# Varying an antibody interface against FlbD

This site on the bacterial flagellar protein FlbD posed a problem of mixed chemistry. Its strands and loops placed acidic side chains, a lysine and exposed backbone beside small nonpolar patches, so an antibody Fv had to cover the hydrophobic surface without leaving polar groups buried and unpaired.

The target sequence was: MIKVKRLNGKEFVVNSDLILYVEETPDTVITLTTGQKIVVAETVDEIIDKVVDFKSKPIMYIRKMEGKEV

The starting Fv was: VH: QVQLVQSGAEVKKPGASVKVSCKASGYTFLDYFMHWVRQAPGQGLEWMGRILPGGGLTKYAPRLQDRVTMTRDTSTSTVYMELSSLRSEDTAVYYCARLASFLDPERSYWGQGTTVTVSS VL: DVVMTQSPLSLPVTLGQPASISCKSSQSLVDGDGKNRLNWFQQRPGQSPRRLIYEASNRVSGVPDRFSGSGSGTDFTLKISRVEAEDVGVYYCMQSIHSQLTFGQGTRLEIK

All structures and changes in binding came from computation, and none was measured. Numbering ran sequentially along each chain, with no antibody scheme applied. Binder residues were marked VH or VL, and unmarked residues belonged to FlbD. Each step was compared with the reference, the best design so far, and a mutation was carried forward only if it improved on that design.

## Contacts with Asn8 and Glu24

The first step, VH Leu30Ile, altered a CDR-H1 residue that rested against Asn8. With this mutation, predicted affinity held steady. Isoleucine lay against the same asparagine, suggesting that the position of the side chain's branch mattered little.

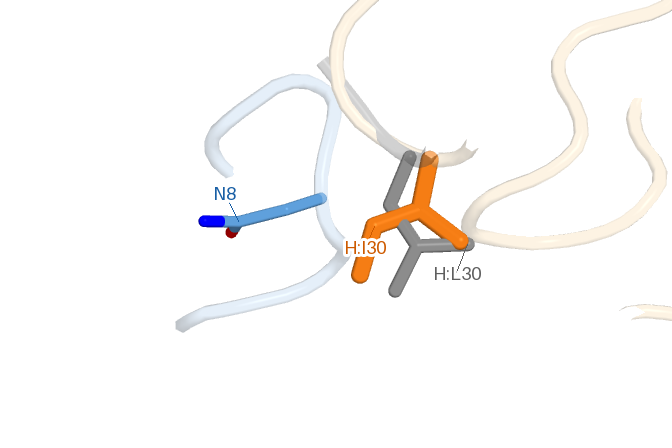
VH Leu30Ile is shown near target Asn8, with the old side chain gray, the new one orange and the target residue blue. In every panel, a dashed line is a polar contact in that particular model; the discussion ignores those that don't recur across predictions.

VL Ser99Arg replaced a CDR-L3 serine that touched Glu24 and hydrogen-bonded to it. Modeling suggested that the binder retained about the same affinity. Arginine formed a salt bridge with Glu24 and reached Thr43, but the cost of ordering and desolvating its long side chain may have offset these contacts.

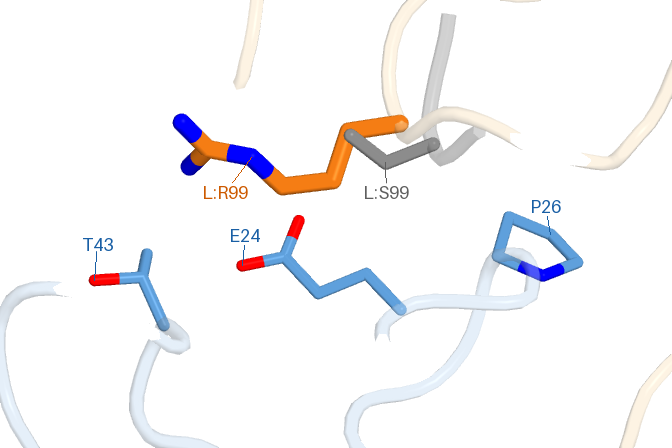
VL Ser99Arg is shown with target Glu24, Pro26 and Thr43.

## CDR-L1 and CDR-H1

VL Asp33Lys reversed the charge of a CDR-L1 residue that hydrogen-bonded to Tyr21 and formed a salt bridge with Lys37. When it was introduced, the predicted complex was far weaker. The variant could not be placed reliably on the target. A plausible cause was that lysine removed a hydrogen-bond acceptor and turned attraction to Lys37 into repulsion.

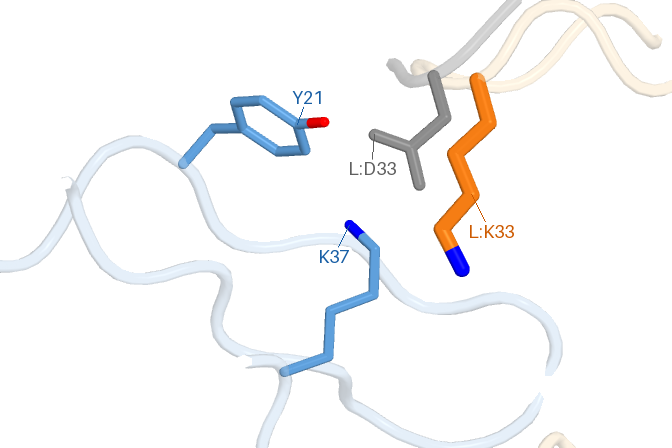
VL Asp33Lys is shown with target Tyr21 and Lys37.

VL Asp33Leu exchanged the same partner of Tyr21 and Lys37 for a nonpolar side chain of similar shape. It left the Fv a much weaker predicted binder. Its binding geometry was also uncertain. Since leucine brought no positive charge, losing the aspartate's polar interactions appeared costly even without repulsion.

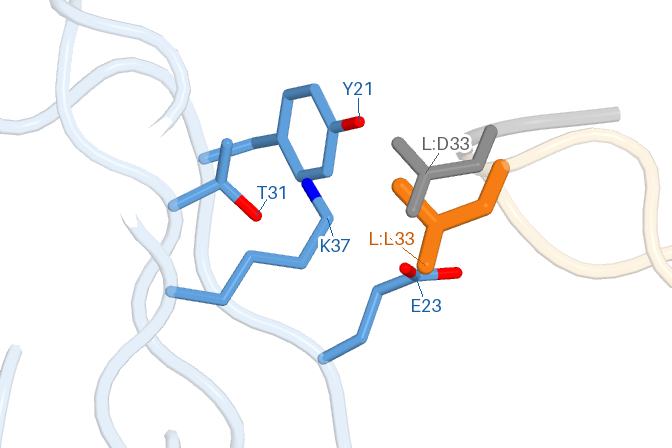
VL Asp33Leu is shown with target Tyr21, Glu23, Thr31 and Lys37.

In CDR-H1, VH Asp31His changed a residue that only grazed Leu7 and Asn8. With this mutation, binding was expected to be poorer. Histidine nevertheless lay against Asn8 and hydrogen-bonded to it, so the contacts did not explain the loss.

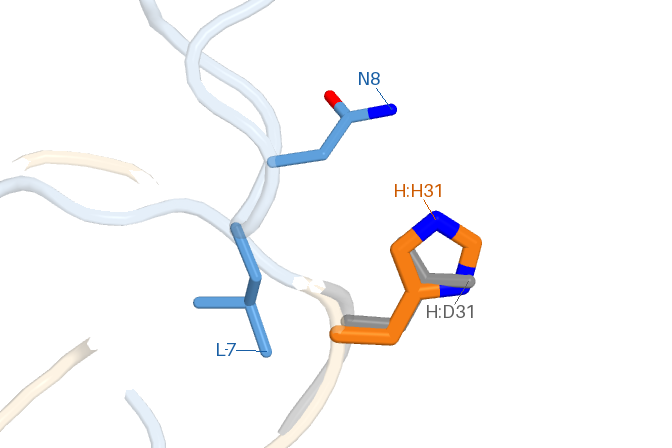
VH Asp31His is shown with target Leu7 and Asn8.

VL Asp33Thr put a small, neutral polar residue in place of the aspartate that engaged Tyr21 and Lys37. Computed affinity fell, though less steeply than with lysine or leucine. No dependable arrangement of the complex emerged. A hydroxyl may have suited these polar surroundings better than those replacements did, but it could not supply the negative charge.

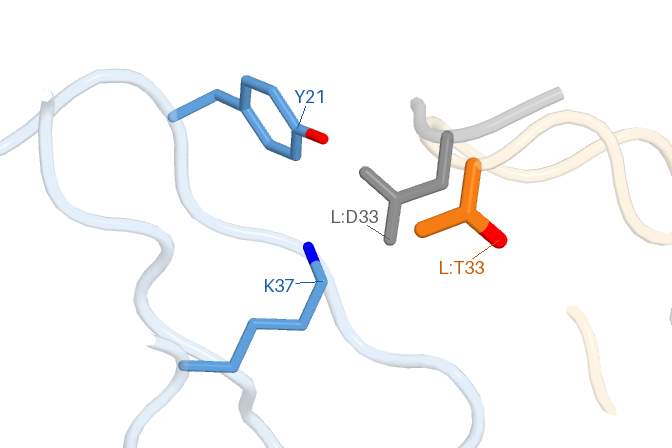
VL Asp33Thr is shown with target Tyr21 and Lys37.

## CDR-L3, CDR-H2 and the Asn8 loop

VL Leu101Arg replaced a CDR-L3 leucine that sat against Pro26. Modeling suggested a large loss of affinity. The variant's position on the target was too uncertain to assign contacts. Arginine's bulky, charged end was probably a poor match for the nonpolar proline ring.

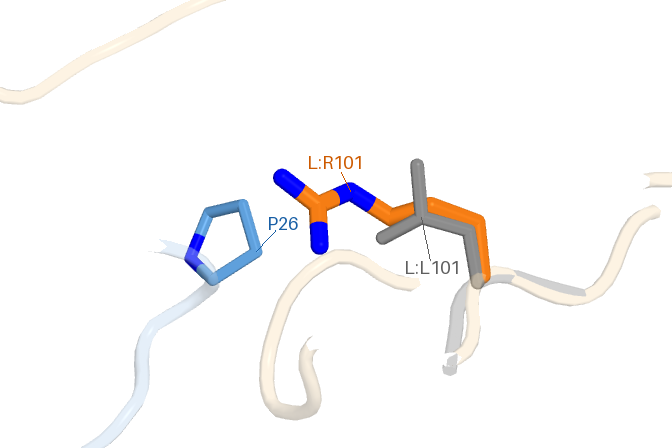
VL Leu101Arg is shown near target Pro26, with the variant overlaid on the reference's pose.

VH Leu52Lys changed the CDR-H2 leucine that covered Leu7 and Ala41. When lysine was introduced, the modeled complex was far weaker. Again no trustworthy binding geometry was obtained. Charged groups are costly to remove from water, and this hydrophobic patch presumably offered little in return.

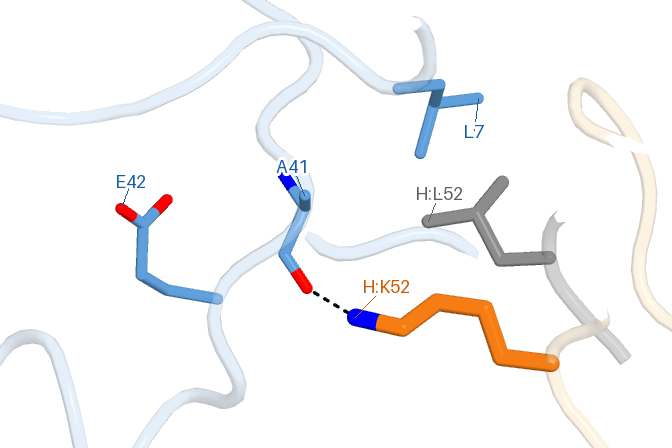
VH Leu52Lys is shown with target Leu7, Ala41 and Glu42.

VL Ser99His returned to the serine that hydrogen-bonded to Glu24. It left the Fv an about equally good binder in the prediction. Histidine bonded to Glu24 through both backbone and side chain, and lay against it and Thr43. Elsewhere, VH Phe33 reached Leu7, and VH Lys59 met Thr43 and formed a salt bridge with Glu46, while VH Arg50 lost its hydrogen bond to the Pro26 backbone. These gains and losses may have balanced.

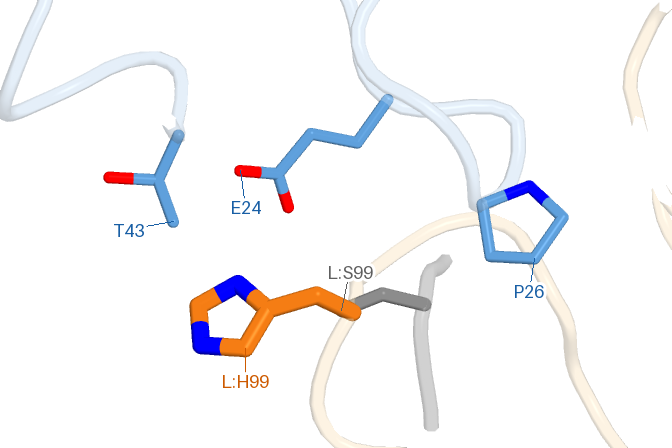
VL Ser99His is shown with target Glu24, Pro26 and Thr43.

VH Gly54Ser added a side chain at a CDR-H2 position that had scarcely reached Leu7 and Asn8. Binding was predicted to be better, and the variant became the reference. Serine nestled against Asn8 and hydrogen-bonded to the backbone of Asn8 and Gly9, while VH Leu103 gained contact with Val39. The small polar residue probably helped by satisfying exposed backbone groups without crowding the loop.

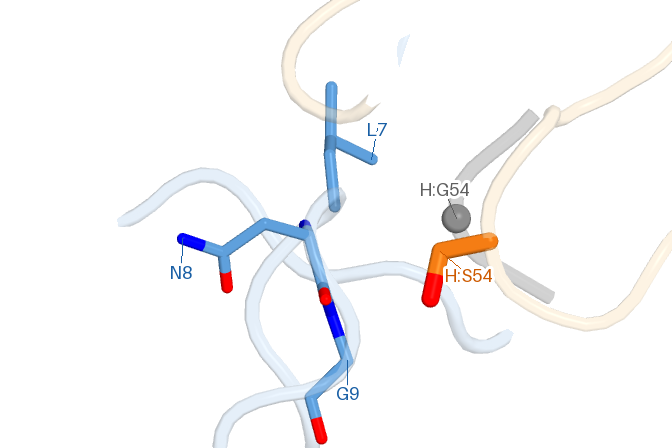
VH Gly54Ser is shown with target Leu7, Asn8 and Gly9.

VL Leu101Ile reshaped the side chain lying on Pro26. Predicted affinity stayed about level, so leucine was kept. Isoleucine only brushed the proline, which suggested that aliphatic character mattered more here than the exact fit.

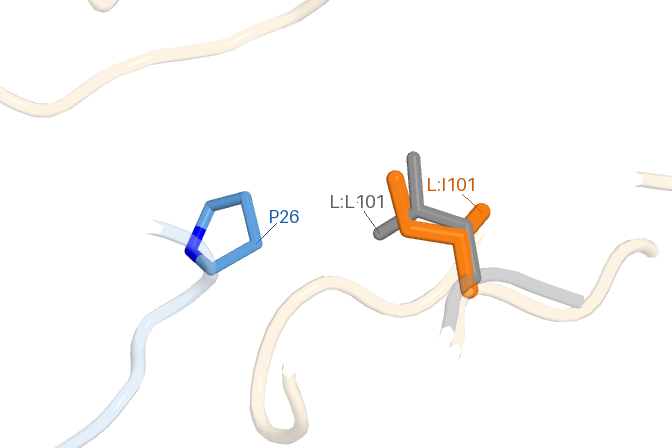
VL Leu101Ile is shown with target Pro26.

VH Asp31Gly removed the side chain at the fringe of Leu7 and Asn8. Modeling indicated that the binder kept its affinity, and the reference stood. Glycine made only a glancing contact with Leu7. The aspartate thus seemed dispensable, and the earlier loss at this position more likely reflected a cost of histidine itself.

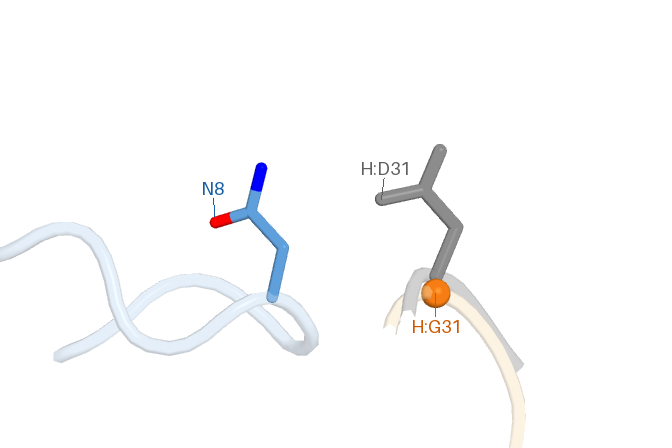
VH Asp31Gly is shown with target Asn8.

## CDR-H3 and CDR-L3 around Pro26

VH Ala100Val enlarged a CDR-H3 residue that made marginal contact with Pro26. When valine was introduced, the predicted complex was tighter, and this variant became the reference. Valine settled against the proline, although contacts between VH Leu103 and Val39 and between VL Ser96 and Pro26 were lost. Better nonpolar coverage of the ring from CDR-H3 probably outweighed those losses.

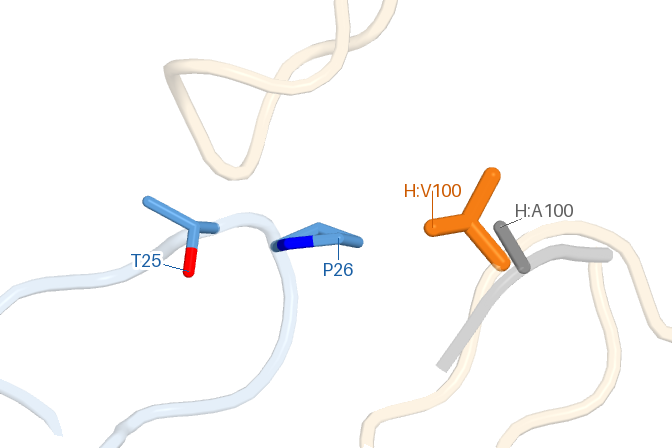
VH Ala100Val is shown with target Thr25 and Pro26.

VH Val100Trp replaced that valine on Pro26 with a large aromatic residue. It left the Fv a similarly good predicted binder, so valine stayed. Tryptophan covered both Pro26 and Asp27, but the backbone hydrogen bond from VH Phe102 to Asp27 disappeared. The extra surface may have come at the expense of this neighboring bond.

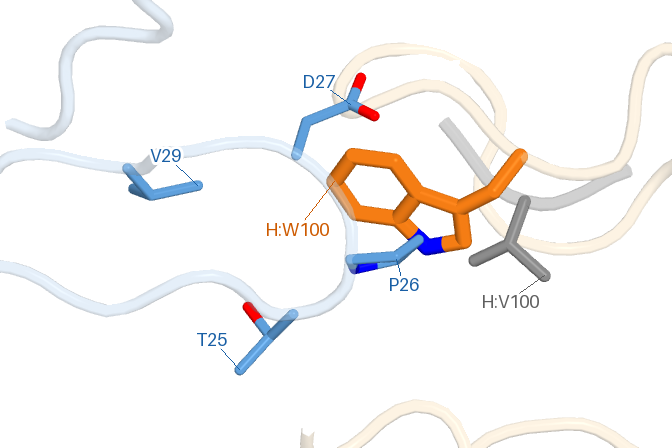
VH Val100Trp is shown with target Thr25, Pro26, Asp27 and Val29.

VH Phe102Gln removed a ring that lay across Val29, Lys37 and Val39, at a position whose backbone hydrogen-bonded to Asp27. Binding was expected to be better, and the mutation joined VH Ser54 and VH Val100 in the reference. Glutamine kept the backbone bond, rested against Asp27 and Val29, and hydrogen-bonded to both the backbone and side chain of Thr25. VH Phe33 also reached Leu7, and VH Leu103 regained Val39. An amide can both donate and accept hydrogen bonds, which probably suited this loop, while the neighboring leucine covered some of the ring's former surface.

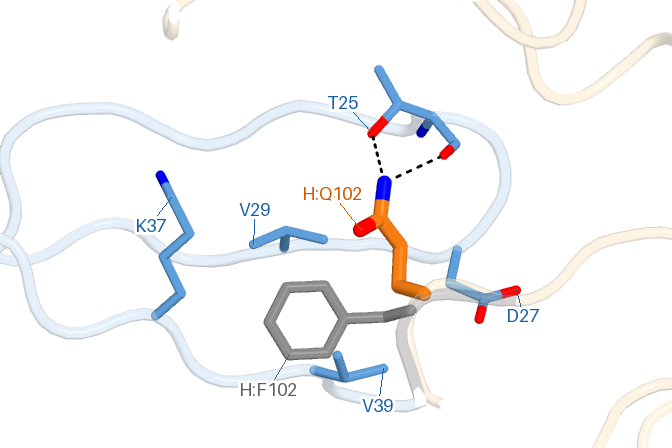
VH Phe102Gln is shown with target Thr25, Asp27, Val29, Lys37 and Val39.

VH Val100Ala restored the smaller residue where valine met Pro26, now with VH Gln102 present. With this reversion, computed affinity dropped, and valine was retained. Alanine still touched the proline, so the difference presumably lay in how much of the ring it covered. This agreed with both valine and tryptophan serving well here.

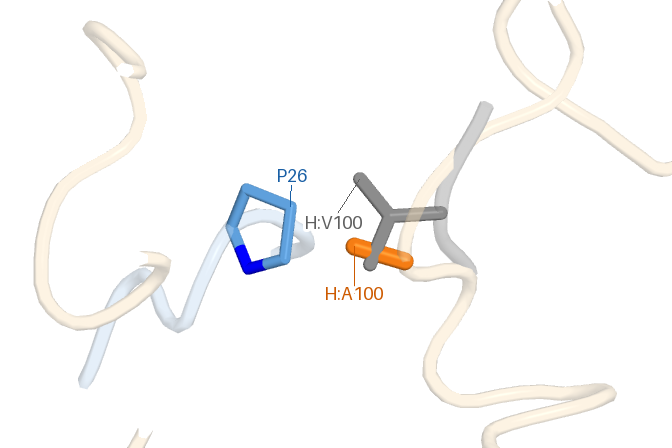
VH Val100Ala is shown with target Pro26.

VL Leu101Ile was then made in the current reference, where leucine still lay on Pro26. Modeling again suggested essentially unchanged affinity, and leucine remained. This time isoleucine sat against the proline, supporting the view that either aliphatic isomer could fill the position.

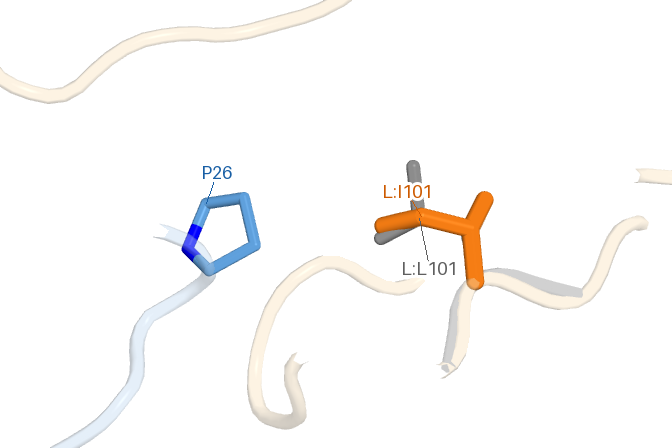
VL Leu101Ile is shown beside target Pro26.

VL Leu101His put a polar ring in place of the same leucine on Pro26. When it was introduced, the predicted complex was much weaker. Histidine still contacted the proline, and VL Asp31 reached Thr25. However, VH Phe33 parted from Asp27, VH Arg50 lost its bond to the Pro26 backbone, and VL Gly32 lost its backbone bond to Tyr21. A polar, differently shaped residue here apparently disturbed the seating of both chains.

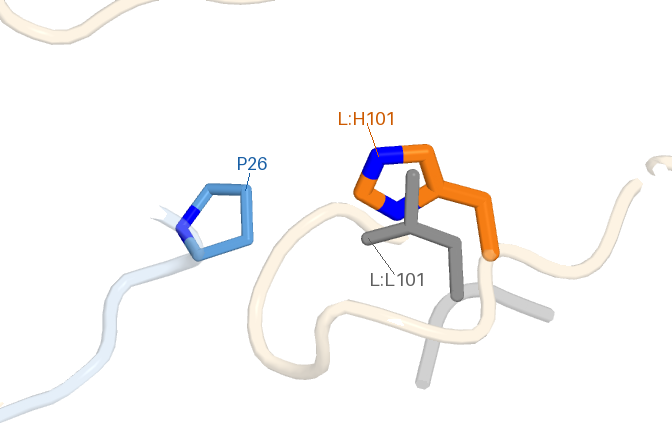
VL Leu101His is shown with target Pro26.

## The interface as a whole

The best design in the series carried VH Gly54Ser/Ala100Val/Phe102Gln with VL unchanged. It was predicted to bind far better than the start, and its interface was modeled with confidence.

Its sequence was: VH: QVQLVQSGAEVKKPGASVKVSCKASGYTFLDYFMHWVRQAPGQGLEWMGRILPSGGLTKYAPRLQDRVTMTRDTSTSTVYMELSSLRSEDTAVYYCARLVSQLDPERSYWGQGTTVTVSS VL: DVVMTQSPLSLPVTLGQPASISCKSSQSLVDGDGKNRLNWFQQRPGQSPRRLIYEASNRVSGVPDRFSGSGSGTDFTLKISRVEAEDVGVYYCMQSIHSQLTFGQGTRLEIK

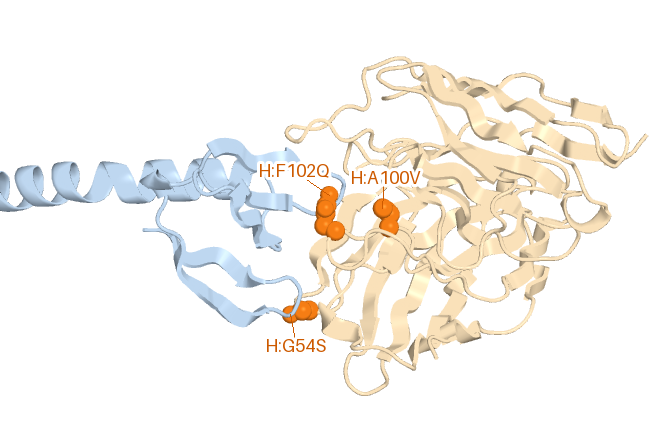
The final complex is shown with FlbD pale blue, the Fv pale orange and the side chains that differ from the start as orange spheres.

The predictions favored nonpolar side chains over the target's nonpolar patches. Pro26 was best covered by valine at VH position 100, with tryptophan comparable, and by leucine or isoleucine at VL position 101. VH Leu52 served the same role over Leu7 and Ala41.

Around those patches, they favored polar residues matched to particular partners: VH Ser54 for the Asn8 and Gly9 backbone, VH Gln102 for Thr25, and VL Asp33 for Tyr21 and Lys37. VH Phe33, VH Arg50 and VL Gly32 also made contacts but were never varied. VH position 30 and VL position 99 tolerated the replacements tried without benefit, even when contacts were added.

Predicted binding suffered most from lysine or leucine at VL position 33, lysine at VH position 52, and arginine or histidine at VL position 101. Threonine at VL position 33, histidine at VH position 31 and alanine at VH position 100 were also disfavored. Overall, the predictions favored a binder that kept a carboxylate beside Lys37, offered neutral hydrogen-bonding groups to the target's loops, and kept charge out of its hydrophobic contacts.